Substitutions in a nanobody against a Ruminococcus XRE family regulator

The target, an XRE family transcriptional regulator from Ruminococcus or possibly one domain of it, had this sequence: MKKPTPLSLARISKGMTQTQLGKKLGVKQSTVSQWESNINSMSFGDIIRVCKLLGINDLNVLKEEI

The starting nanobody, numbered sequentially rather than by an antibody scheme, was: QVQLVESGGGSVQAGGSLRLSCAASGKTFSIYVMGWFRQAPGKEREGVAALFTRDGDTYYADSVKGRFTVSLDNAKNTVYLQMNSLKPEDTALYYCAAASRGSGIVYEPGGFAYWGQGTQVTVSA

Modelled complex:
């Protein structure tokens, strides 16, 4: 069982699977999985798109350890 | 609360370099991310680069990776954008932006509540 990450919890709180989030962002589920495991793999553009989609208005949310 | 002043814009030929600066003043200790955005006429504003002040992590738009570098001088509360191998497509108004703890309700994605007035970068073929 994977440990939850800040991005994964944000996605789950919106009731989305990784596949569903990927579809909304135009990326594969494997890309979402990679982002959730390592936020540093995201481009700045992807970070902003994810924040817009998930309603994240505080970037610290993505970097806080759980 | 936080004021941002950009400088360093100008005109250069393709292949050239420019360094933008963004001096922050006010409650600078509360800033947790500094970012650079740009907007070309008729296009949406896009994120270019960001630096998280706590851990120093940096993020870049795919279109600028390997050419642009964001950095921070903590002693001067100044973030820089070193732009190398410039292309005509990099022509835009470049904005510095900051997200800060305690800024109240922020509707901008990522929490970027504070913005500079922008500095123009023009790259000729």
């Amino acid at each position: 069982m994977k440990k939850p990450t800040p991005l994964s919890l944000a996605r789950i709180s919106k009731g989305m699977t990784q596949t569903q989030l990927g579809k909304k962002l135009g990326v594969k589920q494997s890309t979402v999985s990679q982002w959730e495991s390592n936020i540093n793999s995201m481009s700045f553009g992807d970070i902003i798109r994810v924040c817009k989609l998930l309603g994240i208005n505080d970037l610290n949310v993505l970097k806080e350890e759980i | 609360q936080v004021q941002l002043v950009e400088s360093g814009g100008g005109s250069v030929q393709a292949g050239g370099s420019l360094r933008l600066s963004c001096a922050a003043s006010g409650k600078t200790f509360s800033i947790y991310v500094m970012g650079w955005f740009r907007q070309a006429p008729g296009k949406e504003r896009e994120g270019v680069a960001a630096l998280f002040t706590r851990d120093g992590d940096t993020y870049y738009a795919d279109s600028v990776k390997g050419r642009f570098t964001v950095s921070l001088d903590n002693a001067k509360n100044t973030v820089y954008l070193q732009m190398n191998s410039l292309k005509p497509e990099d022509t835009a108004l470049y904005y510095c932006a900051a997200a800060s703890r305690g800024s109240g309700i922020v509707y901008e994605p990522g929490g970027f509540a504070y913005w500079g007035q922008g500095t123009q970068v023009t790259v000729s073929a």

The site combined hydrophobic target residues, including Phe44, Ile47 and Leu59, with polar ones such as Asn40, Asn57, Asp58, Asn60 and Lys63. All structures and changes in binding described here were computed, not measured. Each mutant was compared with the template, the best design up to that point.

The first mutant, R101Q+G111H, changed the binder's CDR3, where Arg101 grazed target Asn60 and Gly111 lay lightly against Asn57 and Asp58. Predicted affinity was much lower. No reliable pose emerged, and such faint original contacts did little to explain the loss.

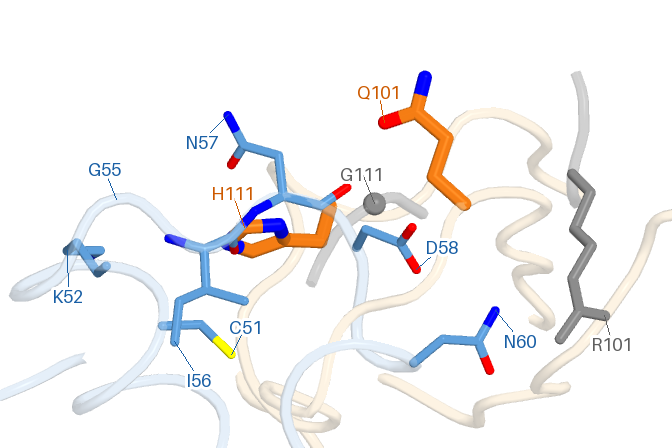
R101Q+G111H is overlaid on the template pose near target Asn57, Asp58 and Asn60, with old side chains gray, new ones orange and target residues blue. Dashes in these pictures mark polar contacts in a single prediction; the text counts only contacts that most of the models share.

Y32D+G111R paired another replacement of Gly111 with one of CDR1 Tyr32, which hydrogen-bonded to target Asp58 and rested on Leu59 and Asn60. The calculation strongly disfavored it and left its placement uncertain. An aspartate so near the target's Asp58 may have been repelled.

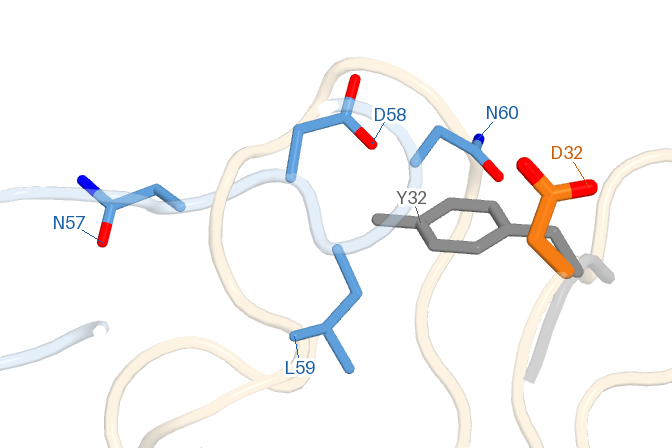
Y32D is overlaid on the template pose beside target Asp58, Leu59 and Asn60.

In Y32D+Y59S, the same aspartate accompanied a change in CDR2. Binder Tyr59 had hydrogen-bonded to target Asn40 and Lys63 while lying against Asn40, Phe44 and Ile47. This was a far poorer predicted binder, without a dependable pose. Losing both aromatic rings probably removed much of the buried surface.

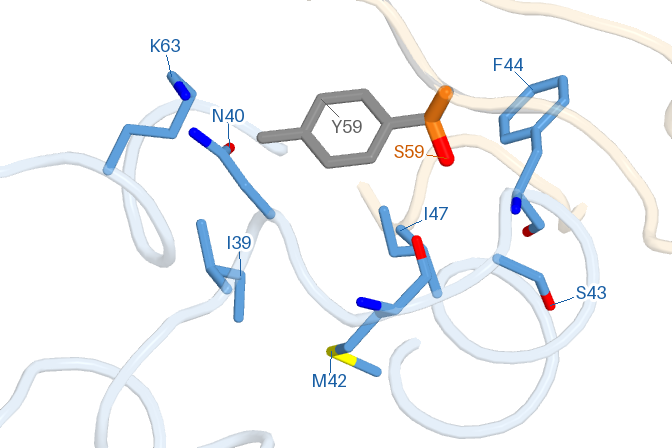
Y59S is overlaid on the template pose near target Asn40, Phe44, Ile47 and Lys63.

A50E+R101K altered the lightly engaged Arg101 and CDR2 Ala50, which sat against target Phe44. The modelled interaction became much weaker, and the complex was poorly defined. Lysine preserved the charge at 101, so the likelier culprit was a glutamate pressed against a hydrophobic ring.

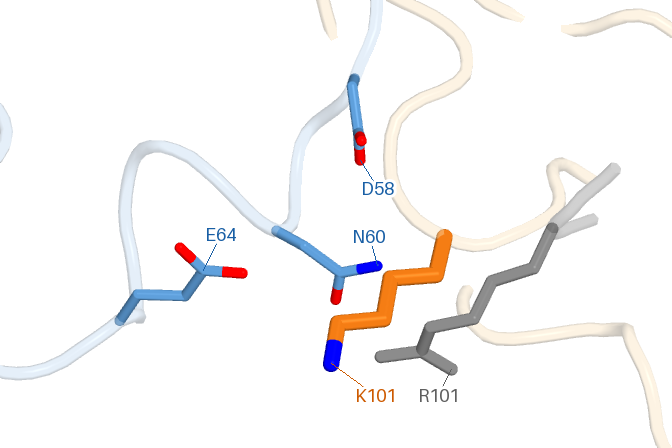
R101K is overlaid on the template pose near target Asp58, Asn60 and Glu64.

G111H+F112W enlarged neighboring CDR3 residues: Gly111, beside target Asn57 and Asp58, and Phe112, which contacted Phe44 and Leu59. The predicted effect was strongly negative. New contacts could not be assigned with confidence, but either larger side chain might have crowded the interface.

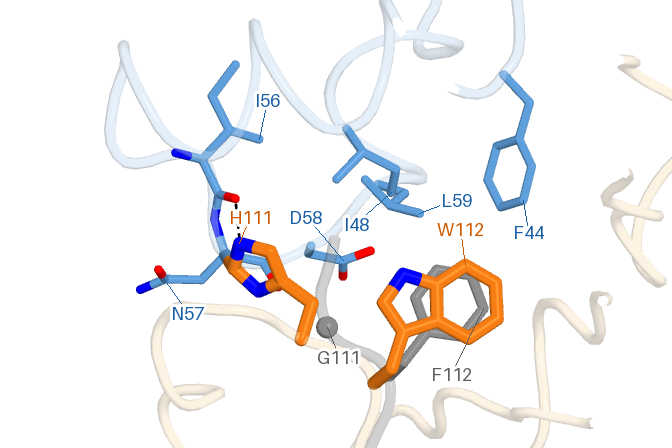
G111H+F112W is shown with target Phe44, Asn57, Asp58 and Leu59.

D55W+R101Y put aromatic rings in place of Arg101, near target Asn60, and CDR2 Asp55, which formed a salt bridge with Lys63. Predicted affinity was lower, with no trustworthy pose. Tryptophan could not supply that charge pairing, which may account for the decline.

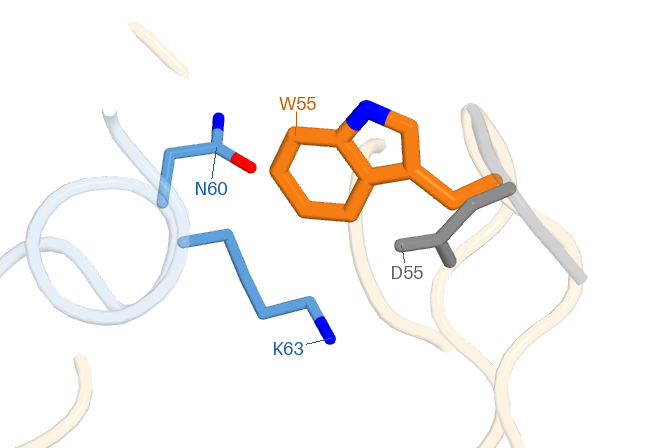
D55W is shown near target Asn60 and Lys63.

P109V+G111N replaced Gly111 along with CDR3 Pro109, which leaned on target Cys51 and Lys52. The calculation disfavored this mutant and did not settle on a binding mode. Proline restricts a backbone and glycine permits unusual angles, so exchanging them may have reshaped the loop.

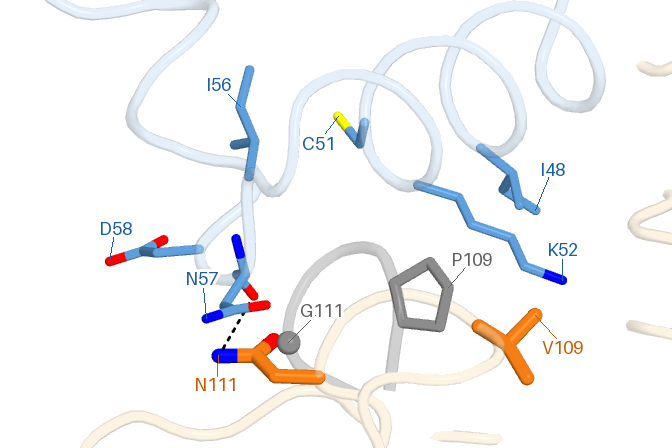
P109V+G111N is shown with target Cys51, Lys52, Asn57 and Asp58.

Y59I+G111Y removed the binder's ring from target Asn40, Phe44 and Ile47 and introduced one near Asn57 and Asp58. The result was a much poorer predicted binder of uncertain orientation. Isoleucine, though hydrophobic, perhaps fitted less well than a flat ring, and position 111 may have lacked room for tyrosine.

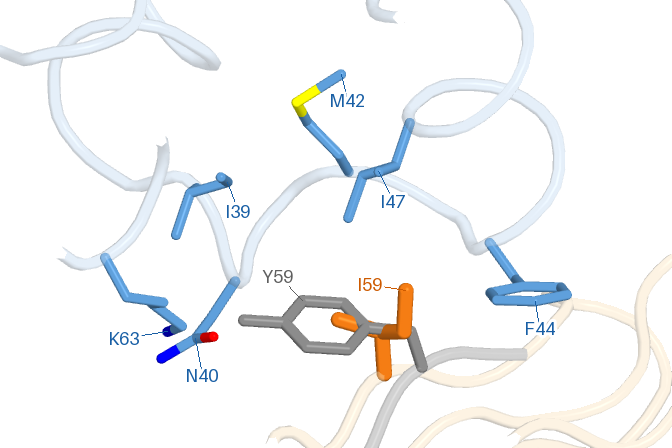
Y59I is shown among target Asn40, Phe44, Ile47 and Lys63.

Y32R+G110I changed Tyr32, the partner of target Asp58, Leu59 and Asn60, and CDR3 Gly110, whose backbone hydrogen-bonded to that of Ile56. Predicted affinity was much higher, and this mutant became the template. Ile110 now nestled against target Ile48, Cys51 and Leu59, whereas Arg32 only brushed Asn60. The bond to Ile56 was lost, as was one from the backbone of binder Val106 to target Asn57. Covering a hydrophobic patch plausibly outweighed these losses, although neither substitution was tested alone.

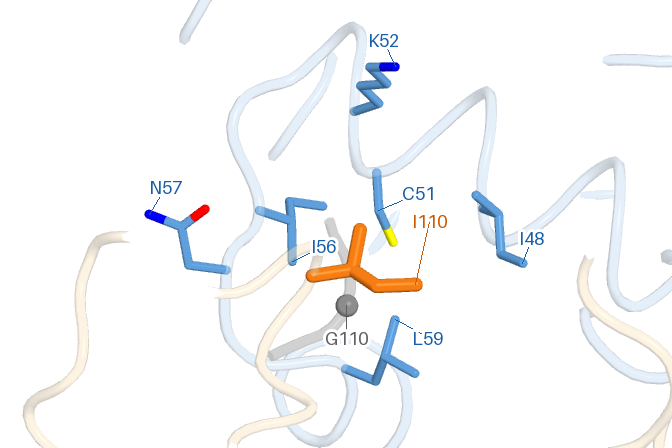
G110I is shown with target Ile48, Cys51, Ile56 and Leu59.

F52V+I110V trimmed the new Ile110 and CDR2 Phe52, which lay across target Leu59 and Lys63. The modelled interaction weakened sharply, and no convincing pose remained. Both original side chains touched Leu59, so shortening them together probably left gaps around it.

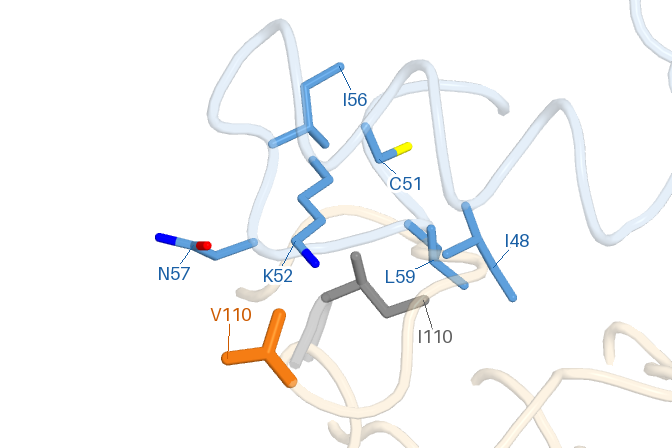
I110V is overlaid on the template pose near target Ile48, Cys51 and Leu59.

R54G+Y59R altered CDR2 Arg54, which in this template hydrogen-bonded to the backbone of target Lys63, and Tyr59, the ring against Phe44 and Ile47. The predicted effect was large and negative, with the geometry unresolved. Glycine had no side chain to make the bond, and arginine would have brought positive charge near both hydrophobic residues and Lys63.

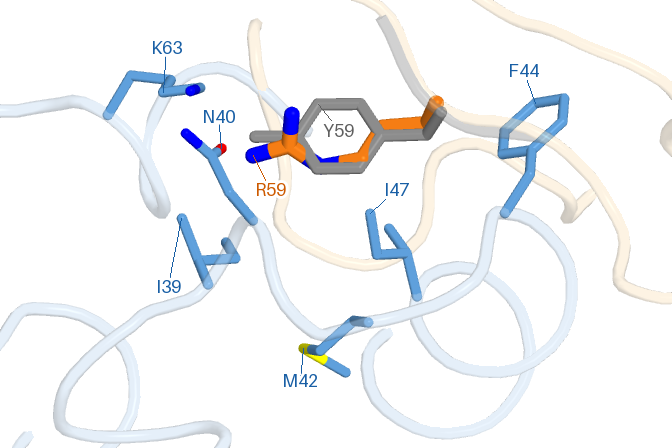
Y59R is overlaid on the template pose near target Asn40, Phe44, Ile47 and Lys63.

D55R+I110V reversed the charge of Asp55, the salt-bridge partner of target Lys63, and shortened Ile110 at Ile48, Cys51 and Leu59. It was heavily disfavored by the calculation and could not be placed reliably. Charge repulsion and looser packing were both plausible causes.

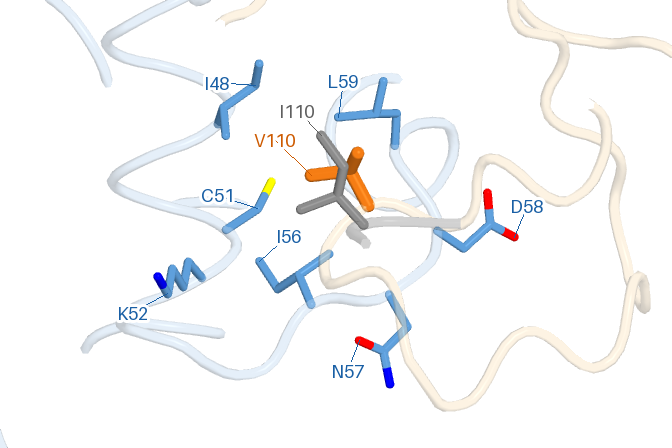
I110V is shown beside target Ile48, Cys51 and Leu59.

F52L+I110G exchanged the ring on target Leu59 and Lys63 for leucine and returned Ile110 to glycine. Predicted affinity was far lower, and the pose was doubtful. Glycine would have uncovered the patch around target Ile48 and Cys51, though the change at 52 may also have contributed.

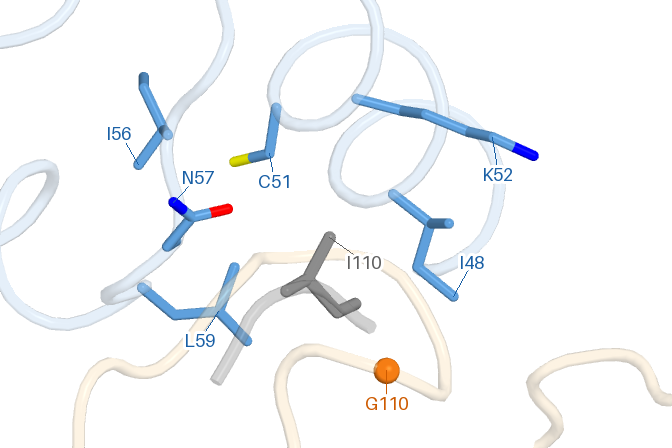
I110G is overlaid on the template pose near target Ile48, Cys51 and Leu59.

R54K+Y59W kept a positive charge at Arg54, which bonded to the target's Lys63 backbone, and an aromatic ring at Tyr59, next to Phe44 and Ile47. This was a much poorer predicted binder, lacking a credible pose. Tryptophan may have been too bulky, or lysine unable to reproduce arginine's hydrogen bond.

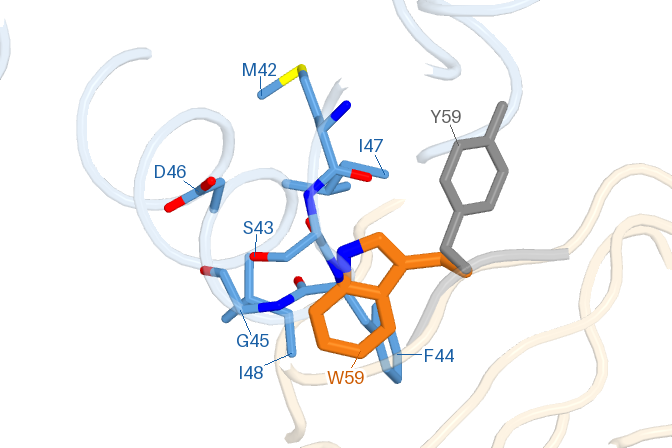
Y59W is overlaid on the template pose near target Met42, Phe44 and Ile47.

Y59V+G111Y replaced the same tyrosine and Gly111, whose backbone now hydrogen-bonded to that of target Asn57. The modelled interaction became far weaker, with no well-defined arrangement. Valine probably covered too little of target Phe44 and Ile47, while a ring at 111 could have disturbed the close backbone approach.

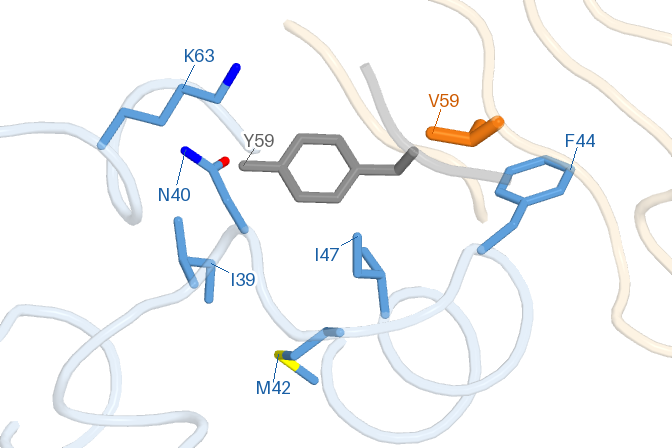
Y59V is shown with target Asn40, Phe44 and Ile47.

R32Y+D55N restored tyrosine where Arg32 skimmed target Asn60 and neutralized Asp55, the partner of Lys63. The predicted effect was markedly negative, and the binding mode was unclear. Asparagine resembles aspartate in shape, which pointed to the lost charge, but tyrosine might also have suited this template poorly.

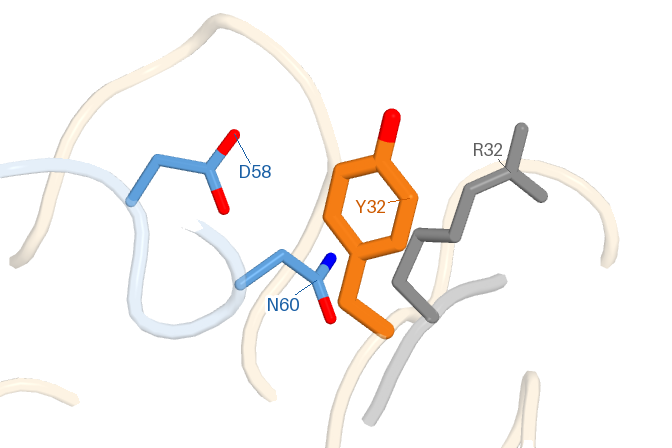
R32Y is shown near target Asp58 and Asn60.

R32S+Y59F shortened Arg32, with its slight contact to target Asn60, and removed the hydroxyl from Tyr59, which hydrogen-bonded to Asn40 and Lys63. The calculation favored this mutant, and it became the template. Ser32 hydrogen-bonded to Asn60. Phe59 gave up the tyrosine's hydrogen bonds but stayed against Asn40, Phe44 and Ile47 and also reached Ile39. Elsewhere, the backbone of binder Gly102 gained a hydrogen bond to target Asp58. Ring shape seemed to matter more than the hydroxyl, although the gain could not be assigned to either substitution.

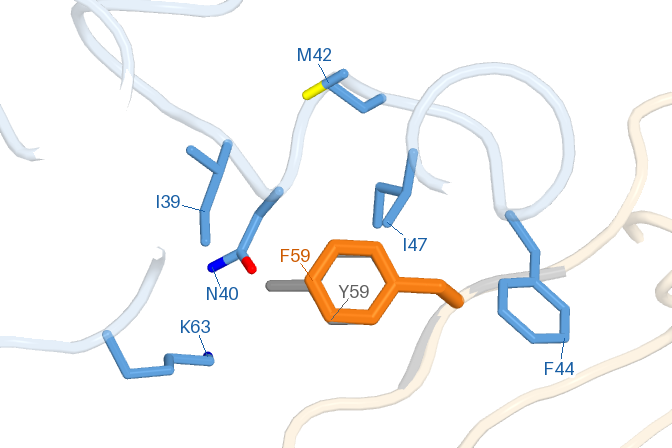
Y59F is shown among target Ile39, Asn40, Phe44 and Ile47.

The best design overall was thus Y32S+Y59F+G110I relative to the start, with much higher predicted affinity and a confidently modelled interface. Its sequence was: QVQLVESGGGSVQAGGSLRLSCAASGKTFSISVMGWFRQAPGKEREGVAALFTRDGDTFYADSVKGRFTVSLDNAKNTVYLQMNSLKPEDTALYYCAAASRGSGIVYEPIGFAYWGQGTQVTVSA

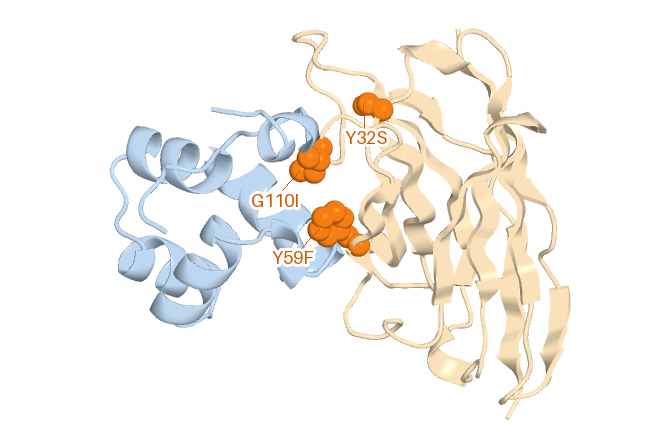
The final complex is shown with the target pale blue, the binder pale orange and the side chains differing from the start as orange spheres.

Taken together, the predictions favored close hydrophobic coverage of this target. Its Phe44 was met by binder Phe37, Ala50, Phe59 and Phe112, and its Leu59 by Val33, Phe52, Ile110 and Phe112. The preferred design had isoleucine at 110, reaching target Ile48 and Cys51, and phenylalanine at 59, reaching Ile39 and Ile47. Its polar contacts came from a small serine at 32 facing target Asn60, aspartates at 55 and 57 paired with Lys63, and backbone hydrogen bonds from binder Tyr60 to Phe44 and Gly102 to Asp58.

The predictions argued against smaller side chains at binder positions 52 and 110, aspartate at 32, charge at 50, loss of the acid at 55, replacement of Gly111, and small, branched, charged or oversized residues at 59. Because substitutions always came in pairs and the disfavored mutants had no reliable pose, each of these cautions remained an inference.